Interviewer: The target is a BON domain-containing protein from Rhizobiaceae: MVFKEGTFHGEVPEHFDGPHPALLETAVADALAAAGTIDPSDVAVTCEKGTVFLTGRVGSPEEIERAIAIAASVAGVKAVESKLSAG

The starting nanobody, numbered sequentially along its chain, is: DVQLVESGGGLVQPGGSLRLSCAASGFTISNYYMGWFRQAPGKEREFIGAIMRGGDLIFYAISEKGRFTISRDNSKNTLYLQMNSLRPEDTAVYYCAKTDSNTVGRSEYYDYWGQGTLVTVSS

A model of the two together, with the target as the first chain:
């Protein structure tokens, strides 16, 4: 008997929740470093279930909002929660 | 008391435009991240976009289409959603929302919601 192996009516559950957190963390960190509009040296990125958590320090309040916008623009990011400080 | 009241919804033909308003009371909208969401029948609430405290930094979940624009008028304490080139797929109840956090994206991060305004796009 045949069933459609390529379409999998039995789901591939580990990939339907979005990218693996470590890959997403790397993609966000790379985006922050490449943007040129913030200094990411003291910014830590962690990800869980598509939510990116930004912690640490940037140079100004404007840089906090830029960091959030950059992180939010990365494919696979569902939400950004920031605890960044400025100064 | 925090209140958000959406208005401006209605019946519009495909290709038409609407501007939705979200009148806020009980807080100053420029001190918080504000968002627009919509919910079509039988679907989950969908994030449209958010405006941050600085006002010039706006994130759009559907910005690749270029049809929707978020703005606000601080003197009227009002958030706006300009919708152009409307399609039947845009039919939904539209909500504005406020978060006390530095968070954008999914609806679970927003604490206060309006009652919504219905937009129907139909020929």
């Amino acid at each position: 008997m045949v069933f459609k192996e390529g379409t999998f009516h039995g789901e591939v559950p580990e990939h339907f929740d979005g990218p693996h957190p470590a890959l997403l963390e790397t993609a966000v960190a790379d985006a922050l470093a490449a943007a040129g509009t913030i200094d990411p040296s003291d910014v830590a990125v962690t990800c869980e279930k598509g939510t990116v958590f930004l912690t640490g320090r940037v140079g100004s309040p404007e840089e906090i909002e830029r960091a959030i916008a950059i992180a939010a623009s990365v494919a696979g990011v569902k939400a950004v929660e920031s605890k960044l400080s400025a100064g | 008391d925090v209140q958000l009241v959406e208005s401006g919804g209605g019946l519009v033909q495909p290709g038409g435009s609407l501007r939705l308003s979200c009148a806020a009371s009980g807080f100053t909208i420029s001190n918080y991240y504000m968002g627009w969401f919509r919910q079509a029948p039988g679907k989950e609430r969908e994030f449209i976009g958010a405006i941050m405290r600085g006002g010039d930094l706006i994130f759009y979940a559907i910005s690749e289409k270029g049809r929707f624009t978020i703005s606000r008028d601080n003197s009227k304490n009002t958030l706006y959603l300009q919708m152009n080139s409307l399609r039947p797929e845009d039919t939904a109840v539209y909500y504005c929302a406020k978060t006390d956090s530095n968070t954008v994206g999914r609806s679970e991060y927003y604490d206060y919601w309006g009652q919504g305004t219905l937009v129907t796009v139909s020929s």

Designer: Every structure and outcome here comes from computational prediction, not from laboratory measurement.

Interviewer: The first trial pairs M52H in the binder's CDR2 with R106W in CDR3. What happens?

Designer: The pair scores below the start, which remains our template. M52 originally rests against the target's helix at E65, I68 and A69, and R106 against target K78 and A79. The variant has no reliable pose, so I can't say which swap hurts.

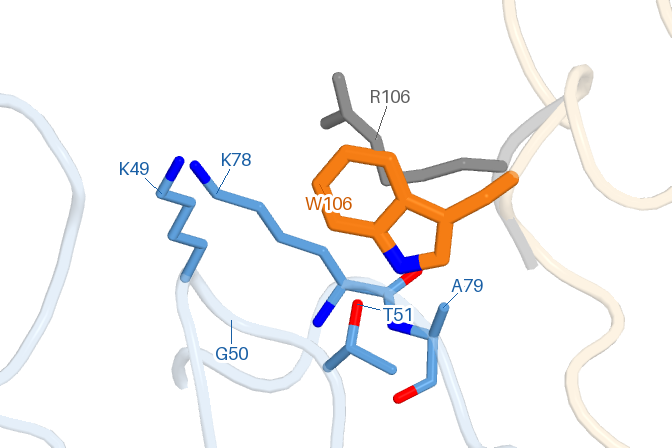
R106W overlaid on the earlier pose near target K78 and A79, with the old side chain gray, the new one orange and target residues blue. Here and below, any dashes link polar atoms that lie close in one sampled model; the text counts only contacts that most of the models share.

Interviewer: What about T103S in CDR3?

Designer: Computed binding goes up, and this becomes the template. Serine keeps threonine's contact with E81 on the target's strand and adds a hydrogen bond to the backbone of target S82, perhaps because losing a methyl lets the hydroxyl reorient. Elsewhere, binder R53 gains a salt bridge to target E65, while binder V104 leaves target I68.

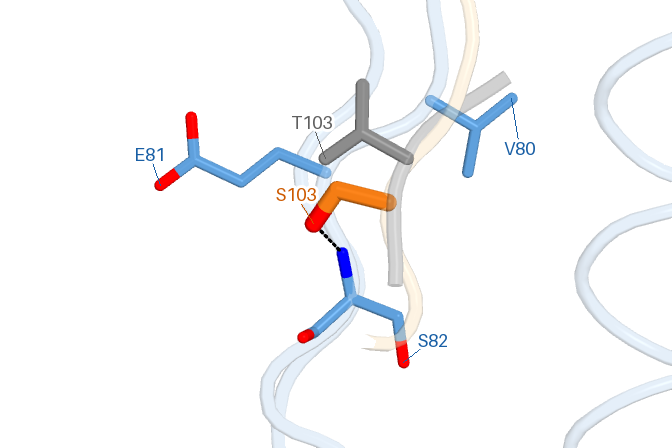
T103S beside target V80, E81 and S82.

Interviewer: And F59L in CDR2 with N102S in CDR3?

Designer: That is expected to be a far weaker binder. In the template, F59 leans on target A72 and N102 on target I64. Smaller side chains might lose those helix contacts, but the new arrangement is too uncertain to tell.

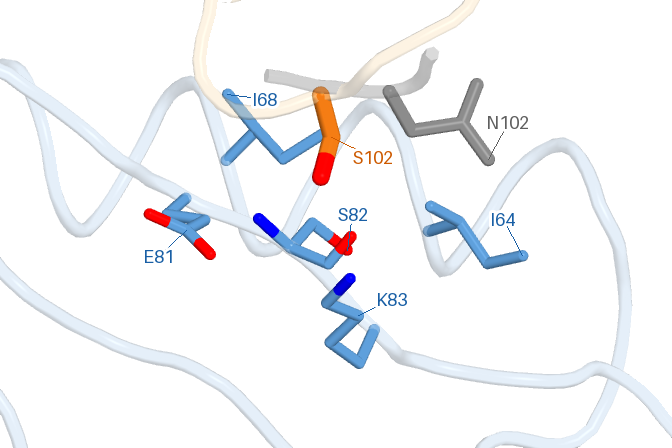
N102S superimposed on the earlier pose, near target I64, I68 and S82.

Interviewer: Suppose N102V comes with R106T.

Designer: It scores far below the template. The swaps replace side chains touching target I64 and A79 with short, branched ones. No dependable pose emerges, and their effects can't be separated.

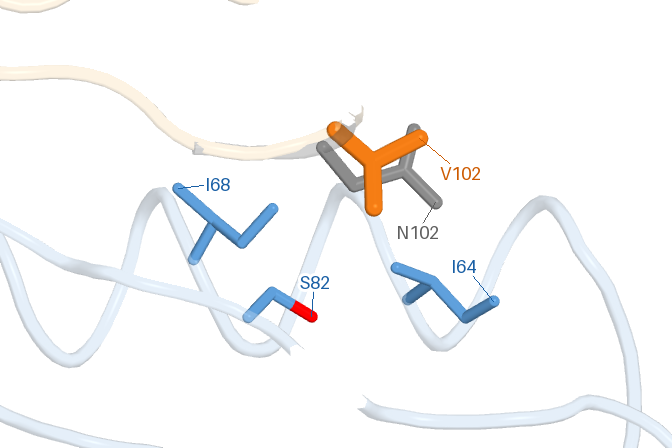
N102V with target I64, I68 and S82.

Interviewer: How does G105L in CDR3 fare alone?

Designer: Computed binding goes down sharply. The glycine only grazes target K78 and A79, and the leucine variant can't be placed with confidence. I infer that the loop needs either glycine's small size or its backbone freedom here.

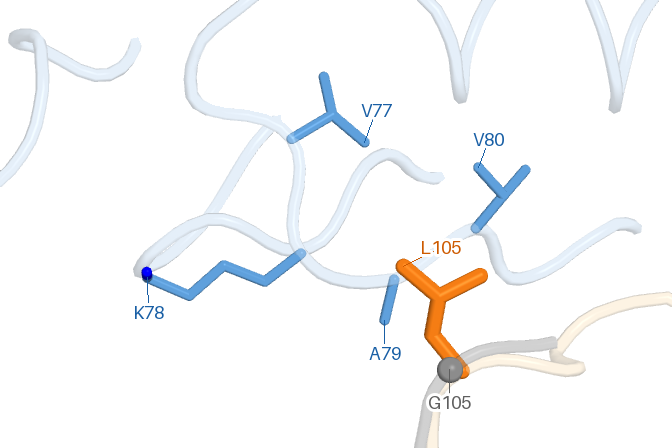
G105L laid onto the earlier pose beside target K78 and A79.

Interviewer: What do M52H and F59V do together?

Designer: They are predicted to be very harmful. M52 and F59 cover the target's helix, including nonpolar I68, A69 and A72. A more polar histidine and a smaller valine may cover it poorly, though there is no trustworthy pose to check.

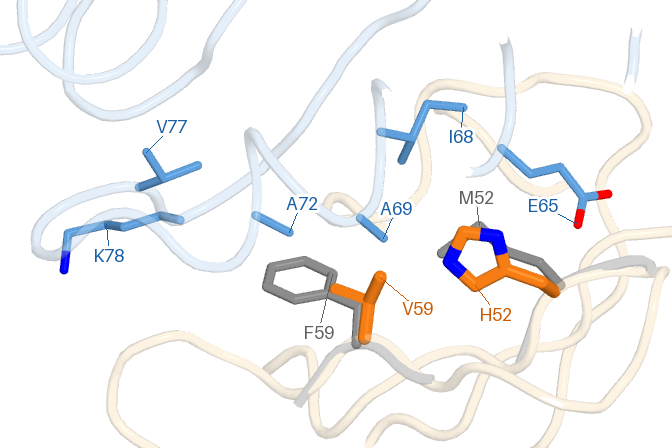
M52H and F59V on the earlier pose, with target E65, I68, A69 and A72.

Interviewer: What is the effect of Y109A in CDR3?

Designer: The predicted effect is negative. Tyrosine lies against target E81 and hydrogen bonds to it, whereas alanine hardly reaches it. Binder S103 also loses its bond to target S82. Binder R106 gains a salt bridge to E81 and binder V104 regains target I68, apparently without making up the loss.

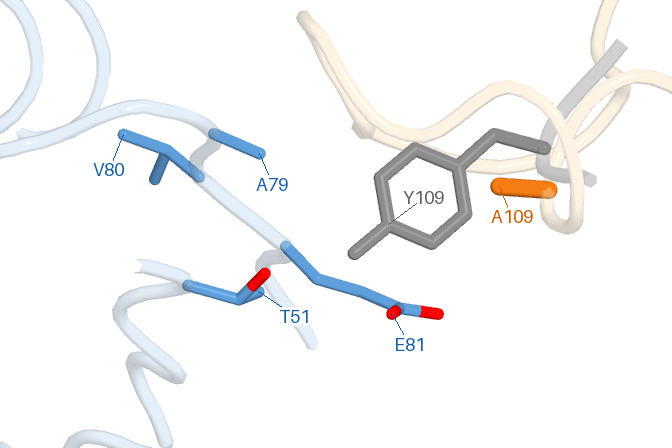
Y109A near target A79 and E81.

Interviewer: Take M52L with G54S, both in CDR2.

Designer: This scores above the template and replaces it. Leucine touches only E65 of the three target residues methionine reaches, and serine keeps glycine's backbone hydrogen bond to E65. Those contacts don't explain the gain, and neither swap can take sole credit.

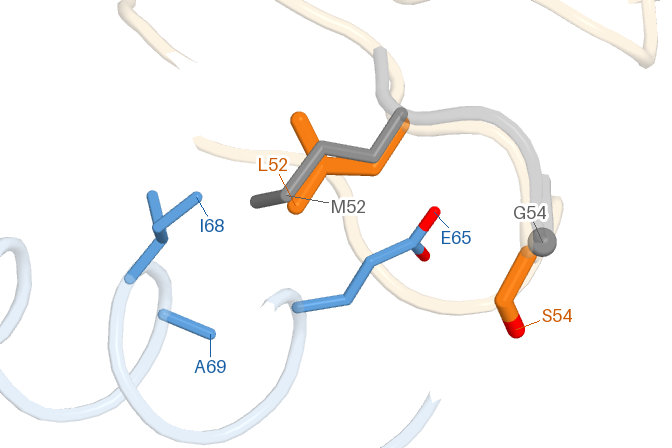
M52L and G54S facing target E65, I68 and A69.

Interviewer: From there, what does L52N do?

Designer: Computed binding goes down. Asparagine scarcely meets target E65, where leucine rests, and the pose shifts. Binder R53 and S54 lose their backbone bonds to E65. Binder Y33 trades its contact with target I68 for a hydrogen bond to E65, and binder F59 picks up target I68 and A69. A nonpolar residue at 52 may help seat the loop.

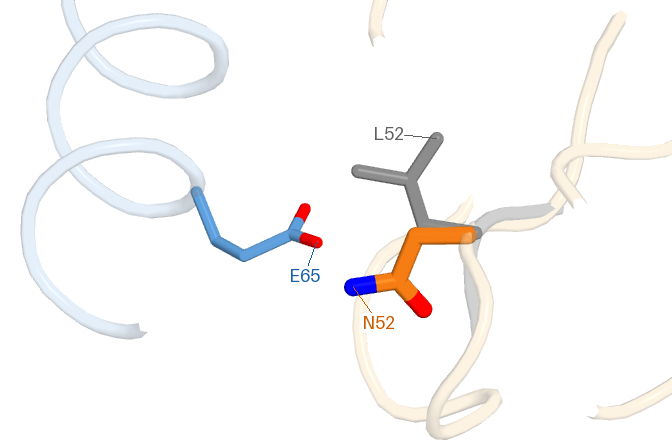
L52N beside target E65, with the old binder laid onto the new pose.

Interviewer: How about R53S plus G105S?

Designer: The predicted effect is strongly negative. R53 holds target E65 through packing, a backbone hydrogen bond and a salt bridge, and serine lacks the charge for that bridge. But the glycine near target K78 and A79 changes too, and without a credible pose either swap could be responsible.

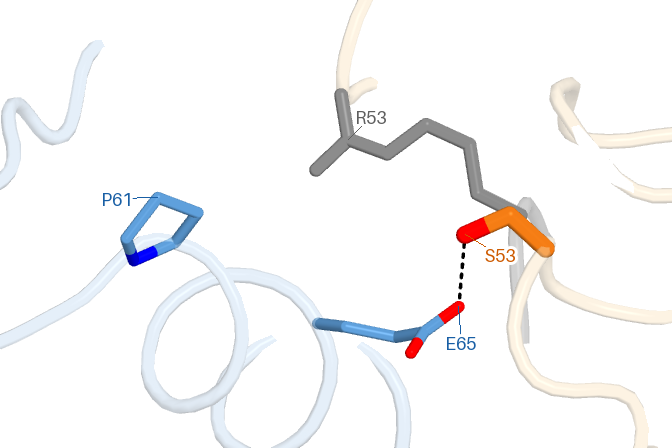
R53S with target P61 and E65.

Interviewer: In CDR1, what comes of Y33K?

Designer: It is expected to be a weaker binder. Tyrosine spans target E65 and I68; lysine forms a salt bridge with E65 but gives up I68. Binder N102 also gains a backbone bond with target S82, and binder V104 reaches I68. The cause is unclear, but an added charge pair guarantees nothing.

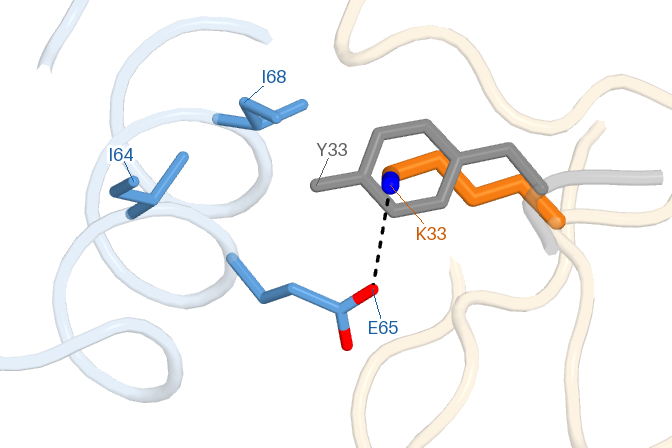
Y33K next to target I64, E65 and I68.

Interviewer: And Y33N with L57I in CDR2?

Designer: The pair is predicted to be harmless, scoring about level, and the template stays. Asparagine loses target I68 and only brushes E65, while isoleucine drops leucine's contact with E65. So those contacts seem dispensable, at least together, and losing I68 is unlikely to explain the lysine result alone.

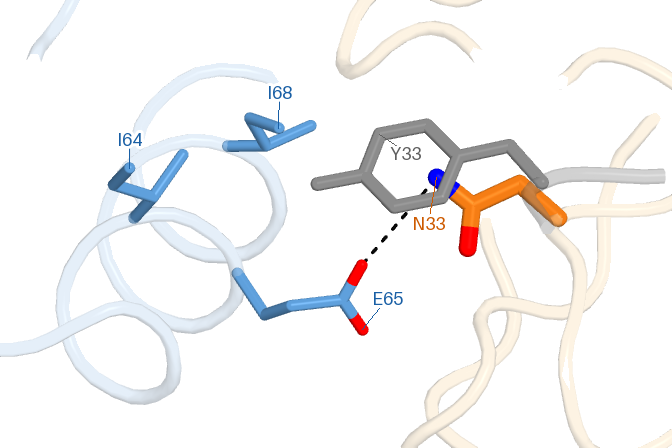
Y33N alongside target I64, E65 and I68.

Interviewer: Where does a trial of L52S and R106L land?

Designer: Far below the template. Serine replaces leucine's packing on target E65 with a hydrogen bond, and L106 touches target T51 as well as arginine's partner, A79. The binder shifts: its S54 gains a hydrogen bond to E65 and its F59 reaches target I68 and A69, but Y33 leaves the helix and R53 loses its salt bridge. This resembles L52N, suggesting that polarity at 52 contributes.

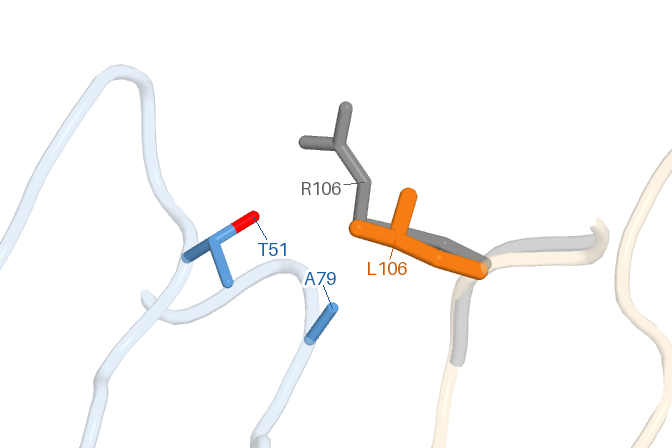
R106L near target T51 and A79, with the old binder overlaid on the new pose.

Interviewer: What happens with Y109D?

Designer: Computed binding goes down steeply. Tyrosine's packing and hydrogen bond with target E81 give way to a negative charge beside that glutamate. Repulsion probably adds to the cost of losing the ring, even though binder R106 now forms a salt bridge with E81 and binder N102 a backbone bond with target S82.

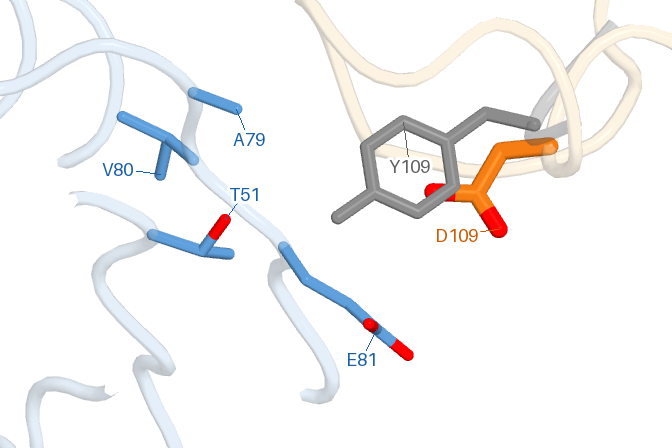
Y109D beside target A79 and E81.

Interviewer: Consider L52F with S54D.

Designer: That is expected to be a stronger binder, and it becomes the template. Phenylalanine extends leucine's contact with target E65 to I68 and A69, while aspartate keeps the backbone bond to E65. A ring plausibly suits that nonpolar patch, although neither swap is tested alone.

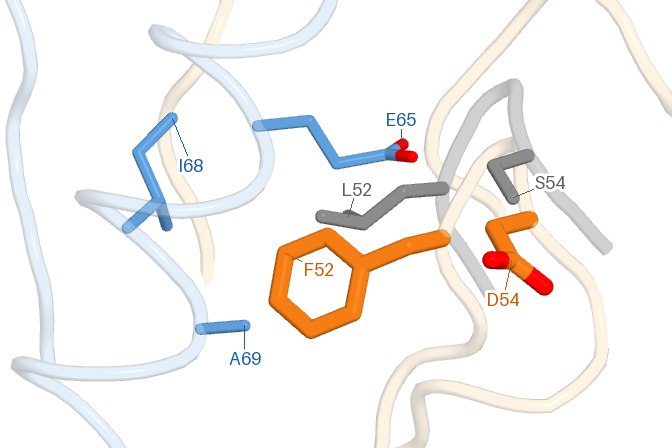
L52F and S54D with target E65, I68 and A69.

Interviewer: What about N102L and V104M in CDR3?

Designer: Together they are predicted to be very harmful. In the template, N102 touches target I64, and V104 pairs backbone to backbone with target V80. The new side chains might disturb that strand pairing, but the pose is too doubtful to show it.

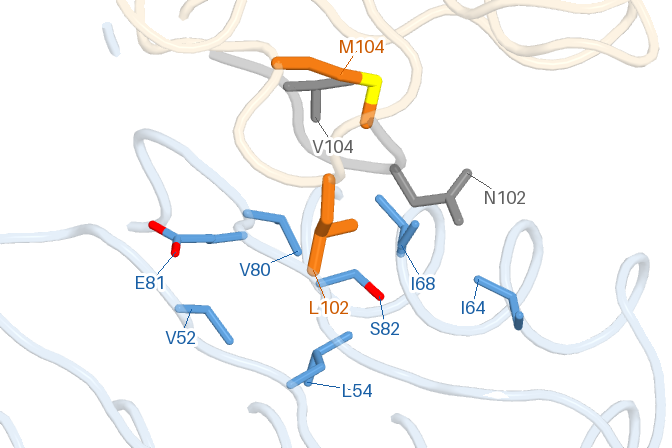
N102L and V104M placed on the earlier pose, near target I64, I68 and V80.

Interviewer: And D54Y combined with S103K?

Designer: It scores below the template. Tyrosine keeps the backbone bond and adds packing against target P61, E62 and E65. Lysine exchanges serine's bond to target S82 for a salt bridge with E81. Among other changes, binder F59 loses target K78 and binder N102 loses target I64. The losses may outweigh the additions.

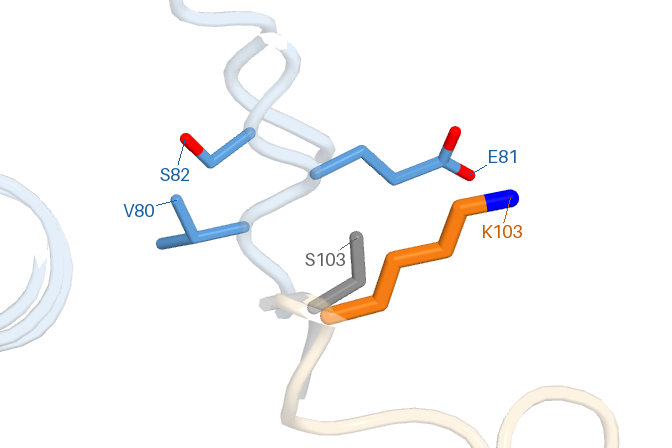
S103K by target V80, E81 and S82.

Interviewer: How do F52Y and G105A fare?

Designer: Computed binding goes down a long way, with no convincing pose. Tyrosine adds a hydroxyl to the ring lying on target E65, I68 and A69, and alanine adds a methyl near target K78 and A79. Either could be at fault.

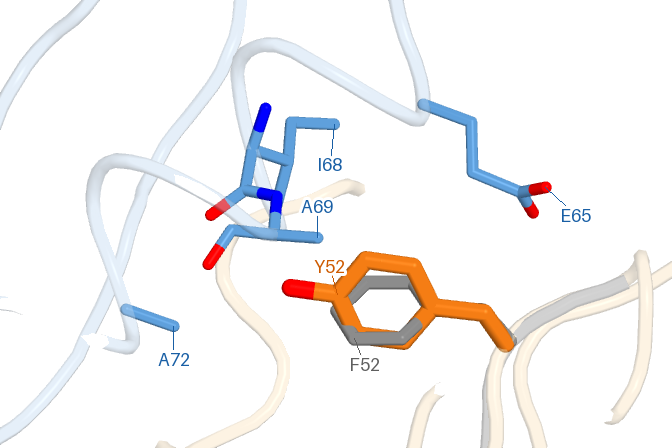
F52Y overlaid on the earlier pose, with target E65, I68, A69 and A72.

Interviewer: Which design ranks highest overall?

Designer: The one carrying M52F, G54D and T103S. It scores far above the start, with a moderately confident predicted interface: DVQLVESGGGLVQPGGSLRLSCAASGFTISNYYMGWFRQAPGKEREFIGAIFRDGDLIFYAISEKGRFTISRDNSKNTLYLQMNSLRPEDTAVYYCAKTDSNSVGRSEYYDYWGQGTLVTVSS

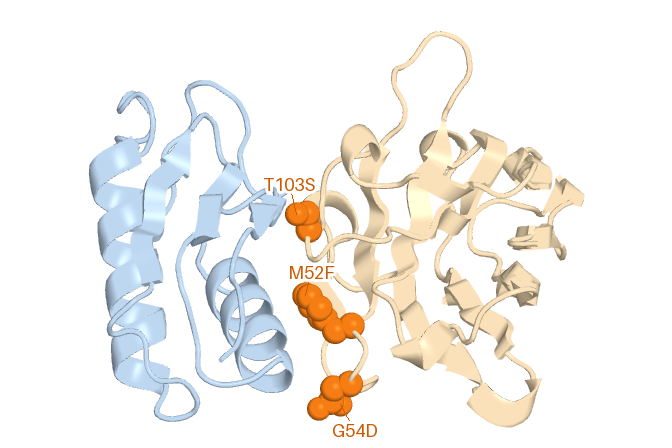
The whole final complex, with the target pale blue, the binder pale orange and side chains that differ from the start as orange spheres.

Interviewer: So what does this target want from a binder?

Designer: The predictions favor holding both its helix and its strand. At the helix, they favor a nonpolar binder residue at 52, with phenylalanine covering target E65, I68 and A69 in the best design. Binder R53 supplies a positive charge for E65, and both 53 and 54 bond to it through their backbones, a bond that survives varied side chains at 54. The binder's aromatic F59 spans target A72, K78 and A79, while its N102 touches target I64.

Along the strand, they favor binder V104 pairing with target V80, a small hydroxyl at binder 103 for target S82, and tyrosine at binder 109 for target E81. Binder R106 rests on target A79. The case for keeping R53, F59, N102, V104 and R106 is less direct, since each changes only alongside another swap.

The predictions disfavor polar residues at binder 52, lysine at 33, alanine or especially aspartate at 109, and leucine at 105, where glycine looks safest. A new salt bridge or hydrogen bond need not raise computed binding when existing contacts are lost along the way.